# A nanobody against a Planctomycetota response regulatory domain

A tryptophan on a helix is the landmark of this site, which also takes in a strand and charged loops. The target is a response regulatory domain-containing protein from Planctomycetota, and the binder is a 112-residue nanobody.

Target sequence: MPKKVLVIDDNVDITRALTVRLRATGYELILAPDGATGLETARVERPDVILLDIRMPGIDGFEVNRRLKAIPELAEVPVIFLSAHTQGTVRQKAWAAGGECFLRKPYDAGQLMAVIEAVTGRTKSRST

Starting nanobody: EVQLVESGGGLVQAGGSLRLSCVASGIPIRFMDLAWYRQPPGNERDWVATIGNRGTYYADSVKGRFTVSRDNAKNTLYLQMNSLEPEDTATYYCWDITDQIWGQGTLVTVSS

Modelled complex:
Amino acid sequence: MPKKVLVIDDNVDITRALTVRLRATGYELILAPDGATGLETARVERPDVILLDIRMPGIDGFEVNRRLKAIPELAEVPVIFLSAHTQGTVRQKAWAAGGECFLRKPYDAGQLMAVIEAVTGRTKSRST
Amino acid sequence: EVQLVESGGGLVQAGGSLRLSCVASGIPIRFMDLAWYRQPPGNERDWVATIGNRGTYYADSVKGRFTVSRDNAKNTLYLQMNSLEPEDTATYYCWDITDQIWGQGTLVTVSS
């Protein structure tokens, strides 16, 4: 089955090449432009991994993650936080928020695929 | 600011064991999301193992043989490699997922 990747980011510039490369490796990319839409999409689509921008208008990524963790069907979905800033205490805050890991923006398709593989490998074998 | 330095590579016979080290600097390793990759001669880098906030993950080819761990006091990531096979011959790299920072690599050669 293709892995579903939900990206919750108000500034995601997902190129055609990124989508094509991810599909060629067995991924489906679903985009949500804000936290509220992201939460609704996650509940409906049941993604295998969520990429979640920390800074968004309205509810921010840490609040979105807290709400995801409160939904039993989504609590175990790995969340990769995204940020343009990784200095100071941001890594510690992301760690304390319970995300699976933390990825700096900008990223390309190769970097994204590497991170997804790194955090979803354990869950890939659940059907067996 | 984050820097990673691998060590512990070398020549080992098939069936043997080896432990690789990756010393981190810049921030405490407990807050880092780290992976091991390897590049066999003439090939691309392959993912080996990840240690993240909520757990560890392994490629199918190394499950049961390799173990990743952290020593927070030494700020060091380890890769324990058991039951080594000639196909495990590669340069092994430590990788900081967040900022995509690579170490210089350490060569492991497994002879039959």

All structures and outcomes here come from comparing computed predictions, and none is measured. Numbering runs sequentially along each chain, without an antibody scheme. Every change is to the binder, and each variant is built on and compared with the best design so far.

## R54L and T98R

Problem: What follows from R54L in CDR2 with T98R in CDR3?

Solution: Predicted binding is much weaker, with no reliable pose. R54 forms a salt bridge with target E76, which leucine cannot make. T98 lies against target T86, R91 and F102, where arginine may bring unwelcome bulk and charge. Either change could be responsible.

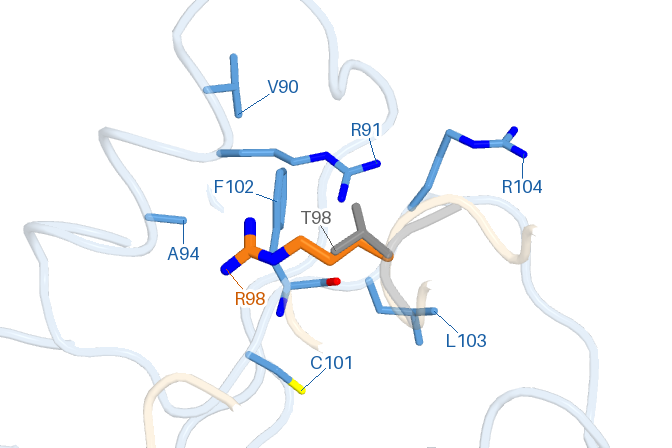
T98R, laid onto the earlier pose near target R91, F102 and R104, with the old side chain gray, the new one orange and target residues blue. The close-ups each come from a single predicted structure, whose polar contacts are dashed; the discussion ignores those that don't recur across predictions.

## G55L and D99Y

Problem: How does G55L in CDR2 fare with D99Y in CDR3?

Solution: The pair comes out behind in the prediction, and its placement is uncertain. G55 only grazes target E100, but D99 forms salt bridges with target R91 and R104. Tyrosine removes that negative charge, a plausible but unisolated cause.

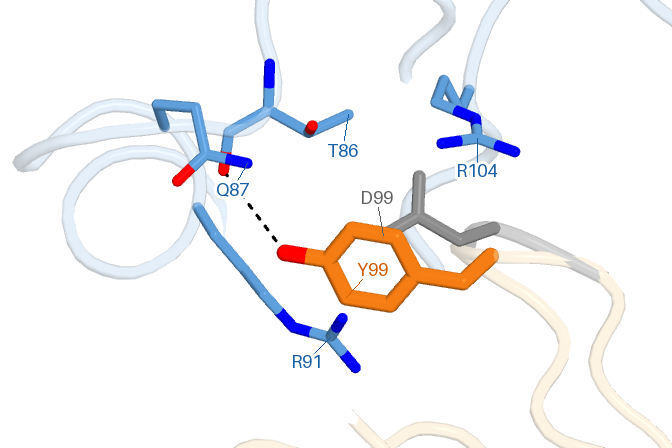
D99Y near target T86, R91 and R104.

## M32Y

Problem: What does M32Y do in CDR1?

Solution: It is predicted to impair binding greatly. M32 hardly reaches target R91, and the variant has no dependable pose. A rigid ring may fit poorly where flexible methionine sits.

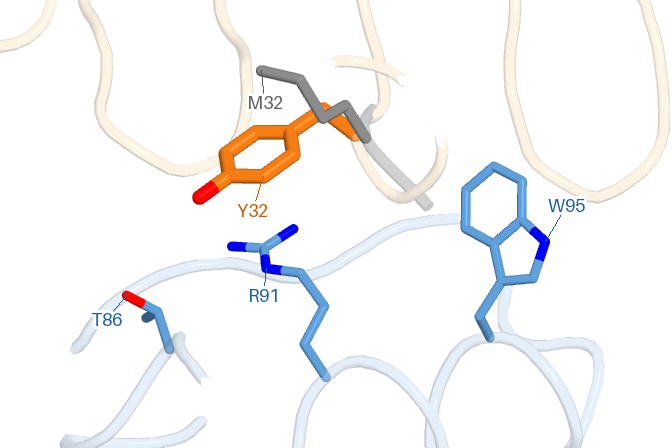
M32Y near target R91 and W95.

## R54K

Problem: Does R54K, which keeps the positive charge, matter?

Solution: It is predicted to strengthen binding and is carried forward. The salt bridge to target E76 and packing on target E100 give way to a backbone hydrogen bond with E100, while the like charge of target K69 stays close. The slimmer lysine may let CDR2 settle better.

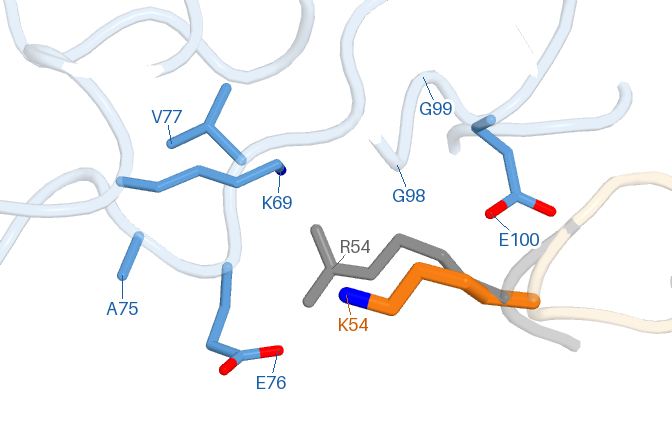
R54K near target K69, E76 and E100.

## K54H and D99N

Problem: What happens with K54H and D99N together?

Solution: The variant falls far behind in the prediction and has no trustworthy pose. Both changes largely remove a charge: K54's beside target E100, and D99's between target R91 and R104. Their effects cannot be separated.

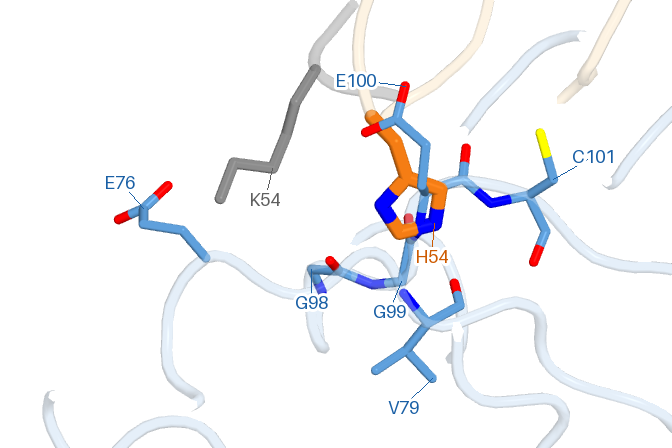
K54H, laid onto the earlier pose near target E76 and E100.

## I29L and M32F

Problem: How does CDR1 take I29L with M32F?

Solution: Predicted binding is far weaker. Position 29 has no consistent target contact either way, and F32 only brushes target R91, as methionine does. Contacts appear elsewhere, including framework W47 with target E117, so the contacts leave the loss unexplained.

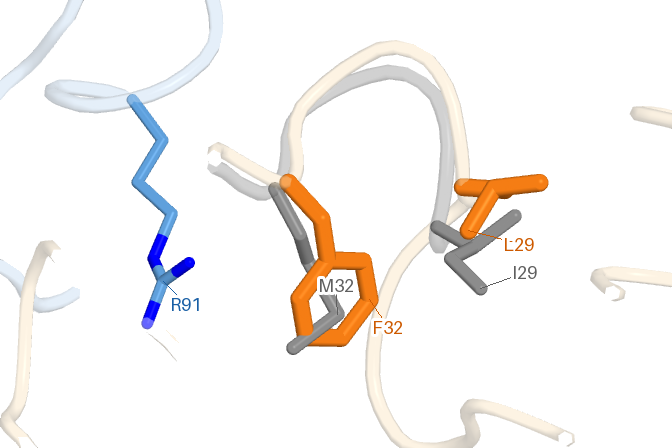
M32F and I29L, with target R91.

## R30L and M32F

Problem: What if R30L accompanies M32F?

Solution: The pair is predicted to weaken binding. R30's backbone hydrogen bond to target W95 is replaced by leucine packing, and F32 rests on target R91. The added packing brings no net benefit, though neither change is isolated here.

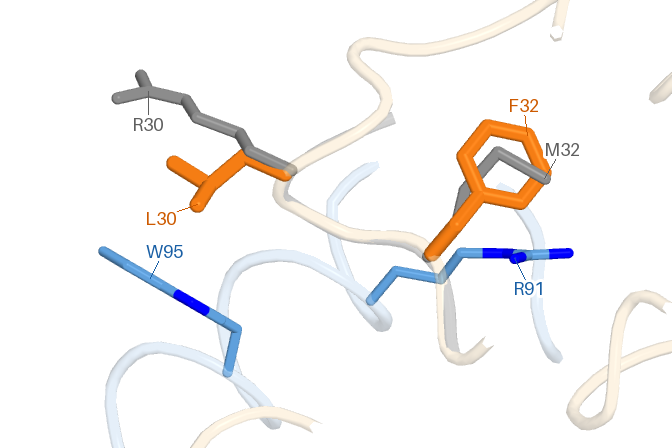
R30L and M32F near target R91 and W95.

## G55R

Problem: What does G55R bring to CDR2?

Solution: Predicted binding is essentially unchanged, so glycine stays. Arginine keeps the backbone hydrogen bond to target E100 and adds a salt bridge to target E76. Exposed salt bridges often gain little, because water already satisfies both charges.

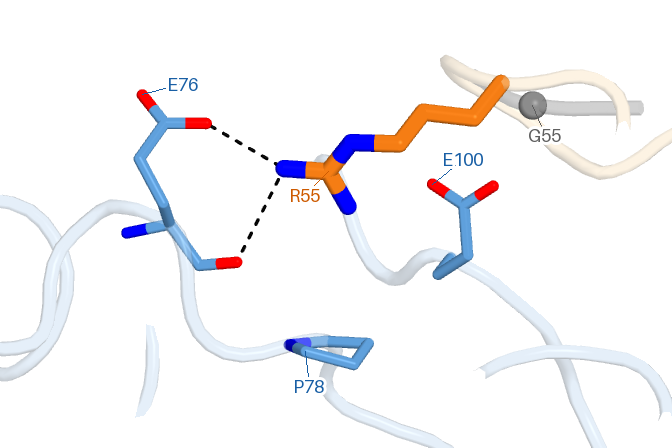
G55R near target E76 and E100.

## M32F and T98S

Problem: How does M32F combine with T98S?

Solution: The combination is predicted to impair binding severely. F32 skims target R91. S98 keeps the hydrogen bonds to target F102 and R104 but loses threonine's packing on target T86 and R91. Binder R30 and N53 also each lose a hydrogen bond to target W95.

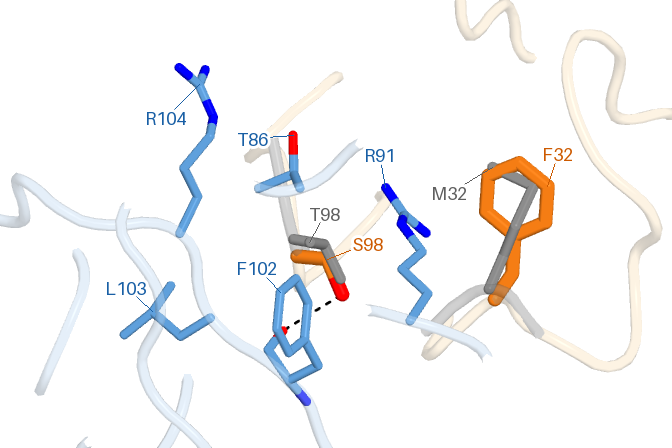
T98S and M32F near target T86, R91 and F102.

## M32F

Problem: What does M32F do alone?

Solution: It comes out far behind in the prediction, although the ring now packs against target R91. The contacts do not explain this. Since tyrosine also fares poorly, an aromatic ring here may distort CDR1.

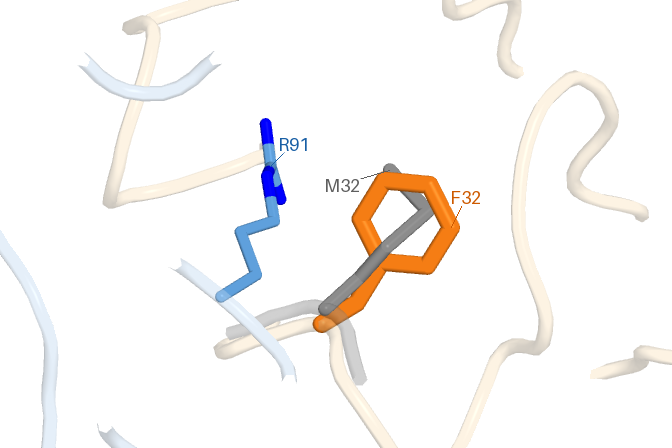
M32F beside target R91.

## F31M and T98G

Problem: What results from F31M in CDR1 with T98G in CDR3?

Solution: Predicted binding drops sharply, and no pose is convincing. F31 lies against target Q92 and W95, and T98 against target T86, R91 and F102. Losing the ring could cost packing, as could glycine, which may also loosen the backbone pairing with target R104.

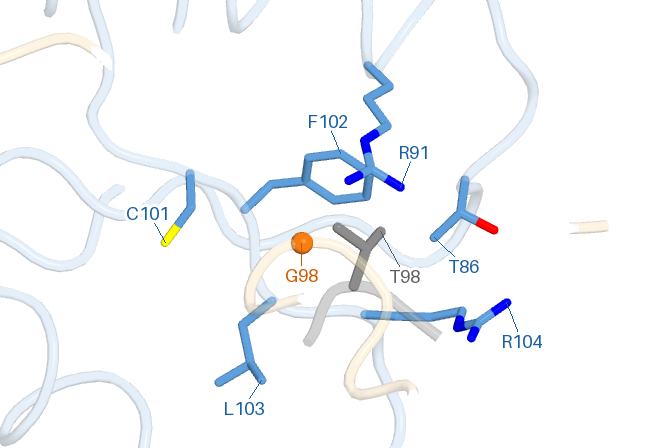
T98G near target R91, F102 and R104.

## G52D and K54E

Problem: How do two acidic changes in CDR2, G52D and K54E, fare?

Solution: They are predicted to weaken binding greatly, leaving the pose unresolved. G52 and K54 both sit by target E100, with target E76 nearby, so charge repulsion is a reasonable inference. Aspartate may also crowd the space glycine leaves.

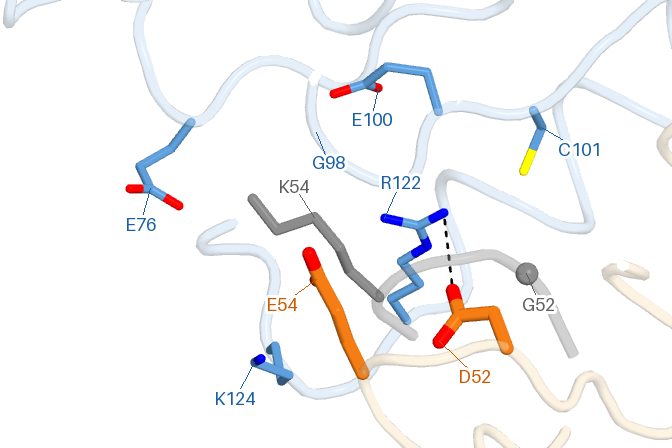
K54E and G52D near target E76, E100 and C101.

## K54R and I97L

Problem: What if K54R restores the arginine while CDR3 takes I97L?

Solution: The variant lands far behind in the prediction. R54 forms salt bridges with target E76 and E100, but positions 54 and 55 lose their backbone hydrogen bonds to E100. L97 keeps the packing on target V115 and adds target C101. The result fits the earlier preference for lysine, though I97L may contribute.

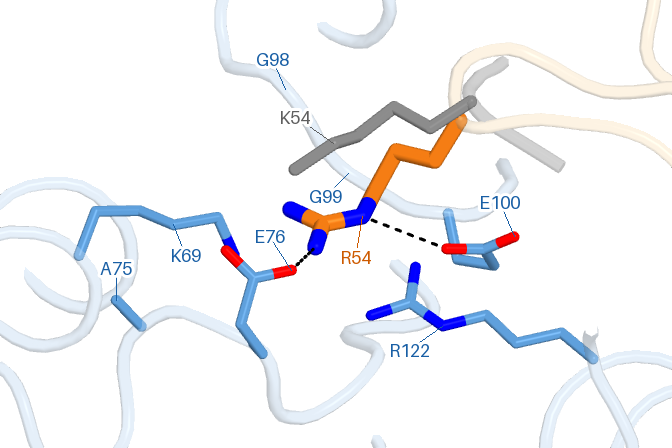
K54R near target K69, E76 and E100.

## T98S

Problem: What does T98S do alone?

Solution: Predicted binding is much weaker. Serine preserves the hydrogen bonds to target F102 and R104, but without threonine's methyl group it no longer packs on target T86 and R91. Binder R30 and K54 lose backbone hydrogen bonds to target W95 and E100 respectively, suggesting a wider shift.

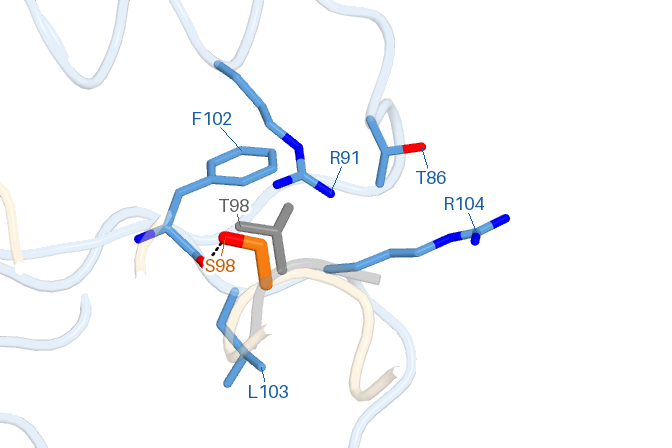
T98S near target T86, R91 and F102.

## N53I

Problem: How does CDR2 respond to N53I?

Solution: The change is predicted to impair binding heavily. N53 hydrogen-bonds to target W95, G99 and E100, whereas isoleucine only packs on W95. Binder R30, K54 and G55 lose backbone hydrogen bonds too, so the asparagine probably anchors this region.

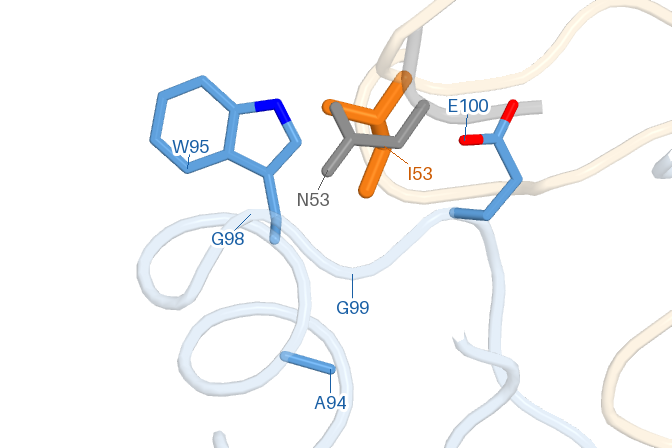
N53I near target W95, G99 and E100.

## T98S and Q100N

Problem: What happens when T98S is paired with Q100N in CDR3?

Solution: The pair comes out ahead in the prediction, and both changes are kept. S98 again gives up packing on target T86 and R91. The shorter N100 leaves target L103 and hydrogen-bonds to target D108, while I97 and S98 gain backbone hydrogen bonds to target Q111, suggesting that the loop reseats. Q100N thus reverses the outcome of T98S, but its effect alongside threonine is untested.

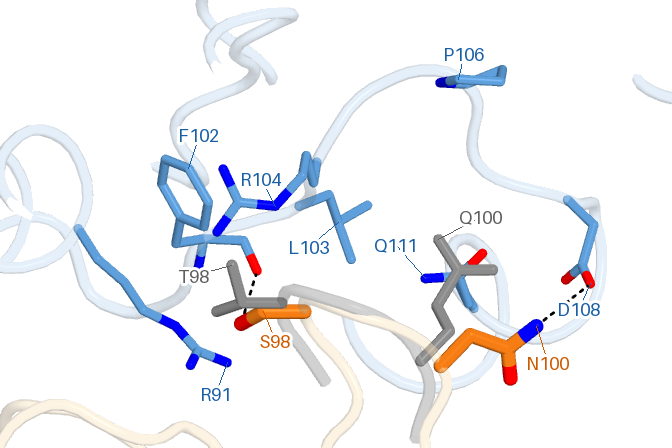
T98S and Q100N near target F102, R104, D108 and Q111.

## G55R with S98 and N100 in place

Problem: What does G55R do in this new background?

Solution: It is predicted to improve binding and is carried forward. R55 shows only the backbone hydrogen bond to target E100 that glycine makes, with no salt bridge to target E76. Positive charge may suit this acidic patch, but the contacts do not explain why it helps only now.

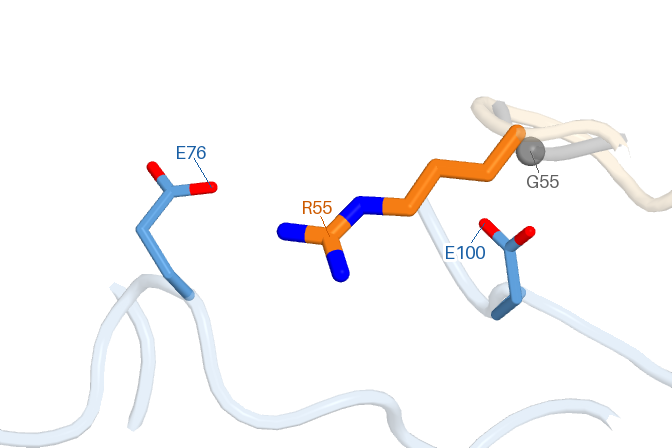
G55R near target E76 and E100.

## Y57L and D99L

Problem: How does Y57L in CDR2 fare with D99L in CDR3?

Solution: Predicted binding is far weaker. Y57 hydrogen-bonds to target E100 and packs on target E100, A118 and V119, while leucine keeps only V119. L99 trades salt bridges with target R91 and R104 for packing and a backbone hydrogen bond. Binder N53 and K54 also lose hydrogen bonds to target E100. Either change may drive the loss.

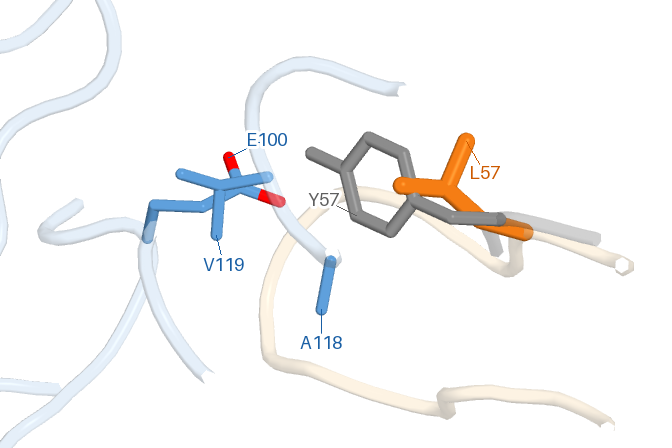
Y57L near target E100, A118 and V119.

## The overall best design

The overall best design carries R54K, G55R, T98S and Q100N. It comes out far ahead of the start in the prediction, and its interface is modelled with confidence.

Final sequence: EVQLVESGGGLVQAGGSLRLSCVASGIPIRFMDLAWYRQPPGNERDWVATIGNKRTYYADSVKGRFTVSRDNAKNTLYLQMNSLEPEDTATYYCWDISDNIWGQGTLVTVSS

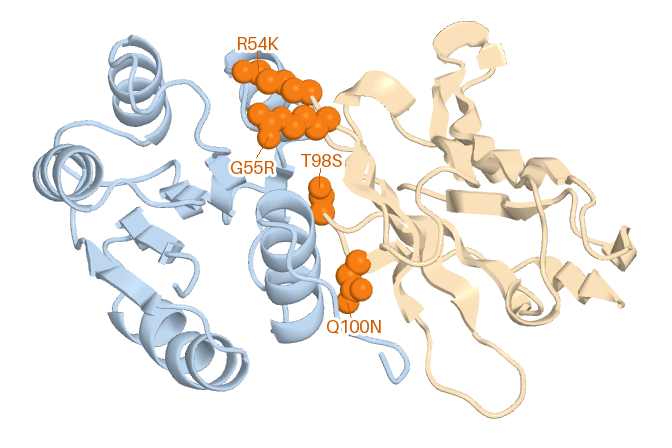
The final complex, with the target pale blue, the binder pale orange and the side chains that differ from the start as orange spheres.

## What this target wants

Around target W95 and E100, the predictions favor the binder's N53, whose small amide supplies hydrogen bonds that a hydrophobic side chain cannot. Beside it they favor lysine over arginine at 54 and, with S98 and N100 present, arginine at 55. Aromatic F31 covers target W95, and Y57 links target E100 to a hydrophobic helix surface, though neither is changed alone.

In CDR3, the favored designs keep acidic D96 and D99 facing target R91, with D99 also reaching target R104, and hydrophobic I97 on target V115. Position 98 pairs with the target strand at F102 and R104 and appears to need a small hydroxyl side chain, with serine favored only alongside N100.

The predictions argue against aromatic rings at 32 and isoleucine at 53. On evidence from paired changes only, they also discourage acidic residues at 52 and 54 and removing the charge at 99. Extra salt bridges or packing do not reliably improve predicted binding, and a change's value can depend on the rest of the design.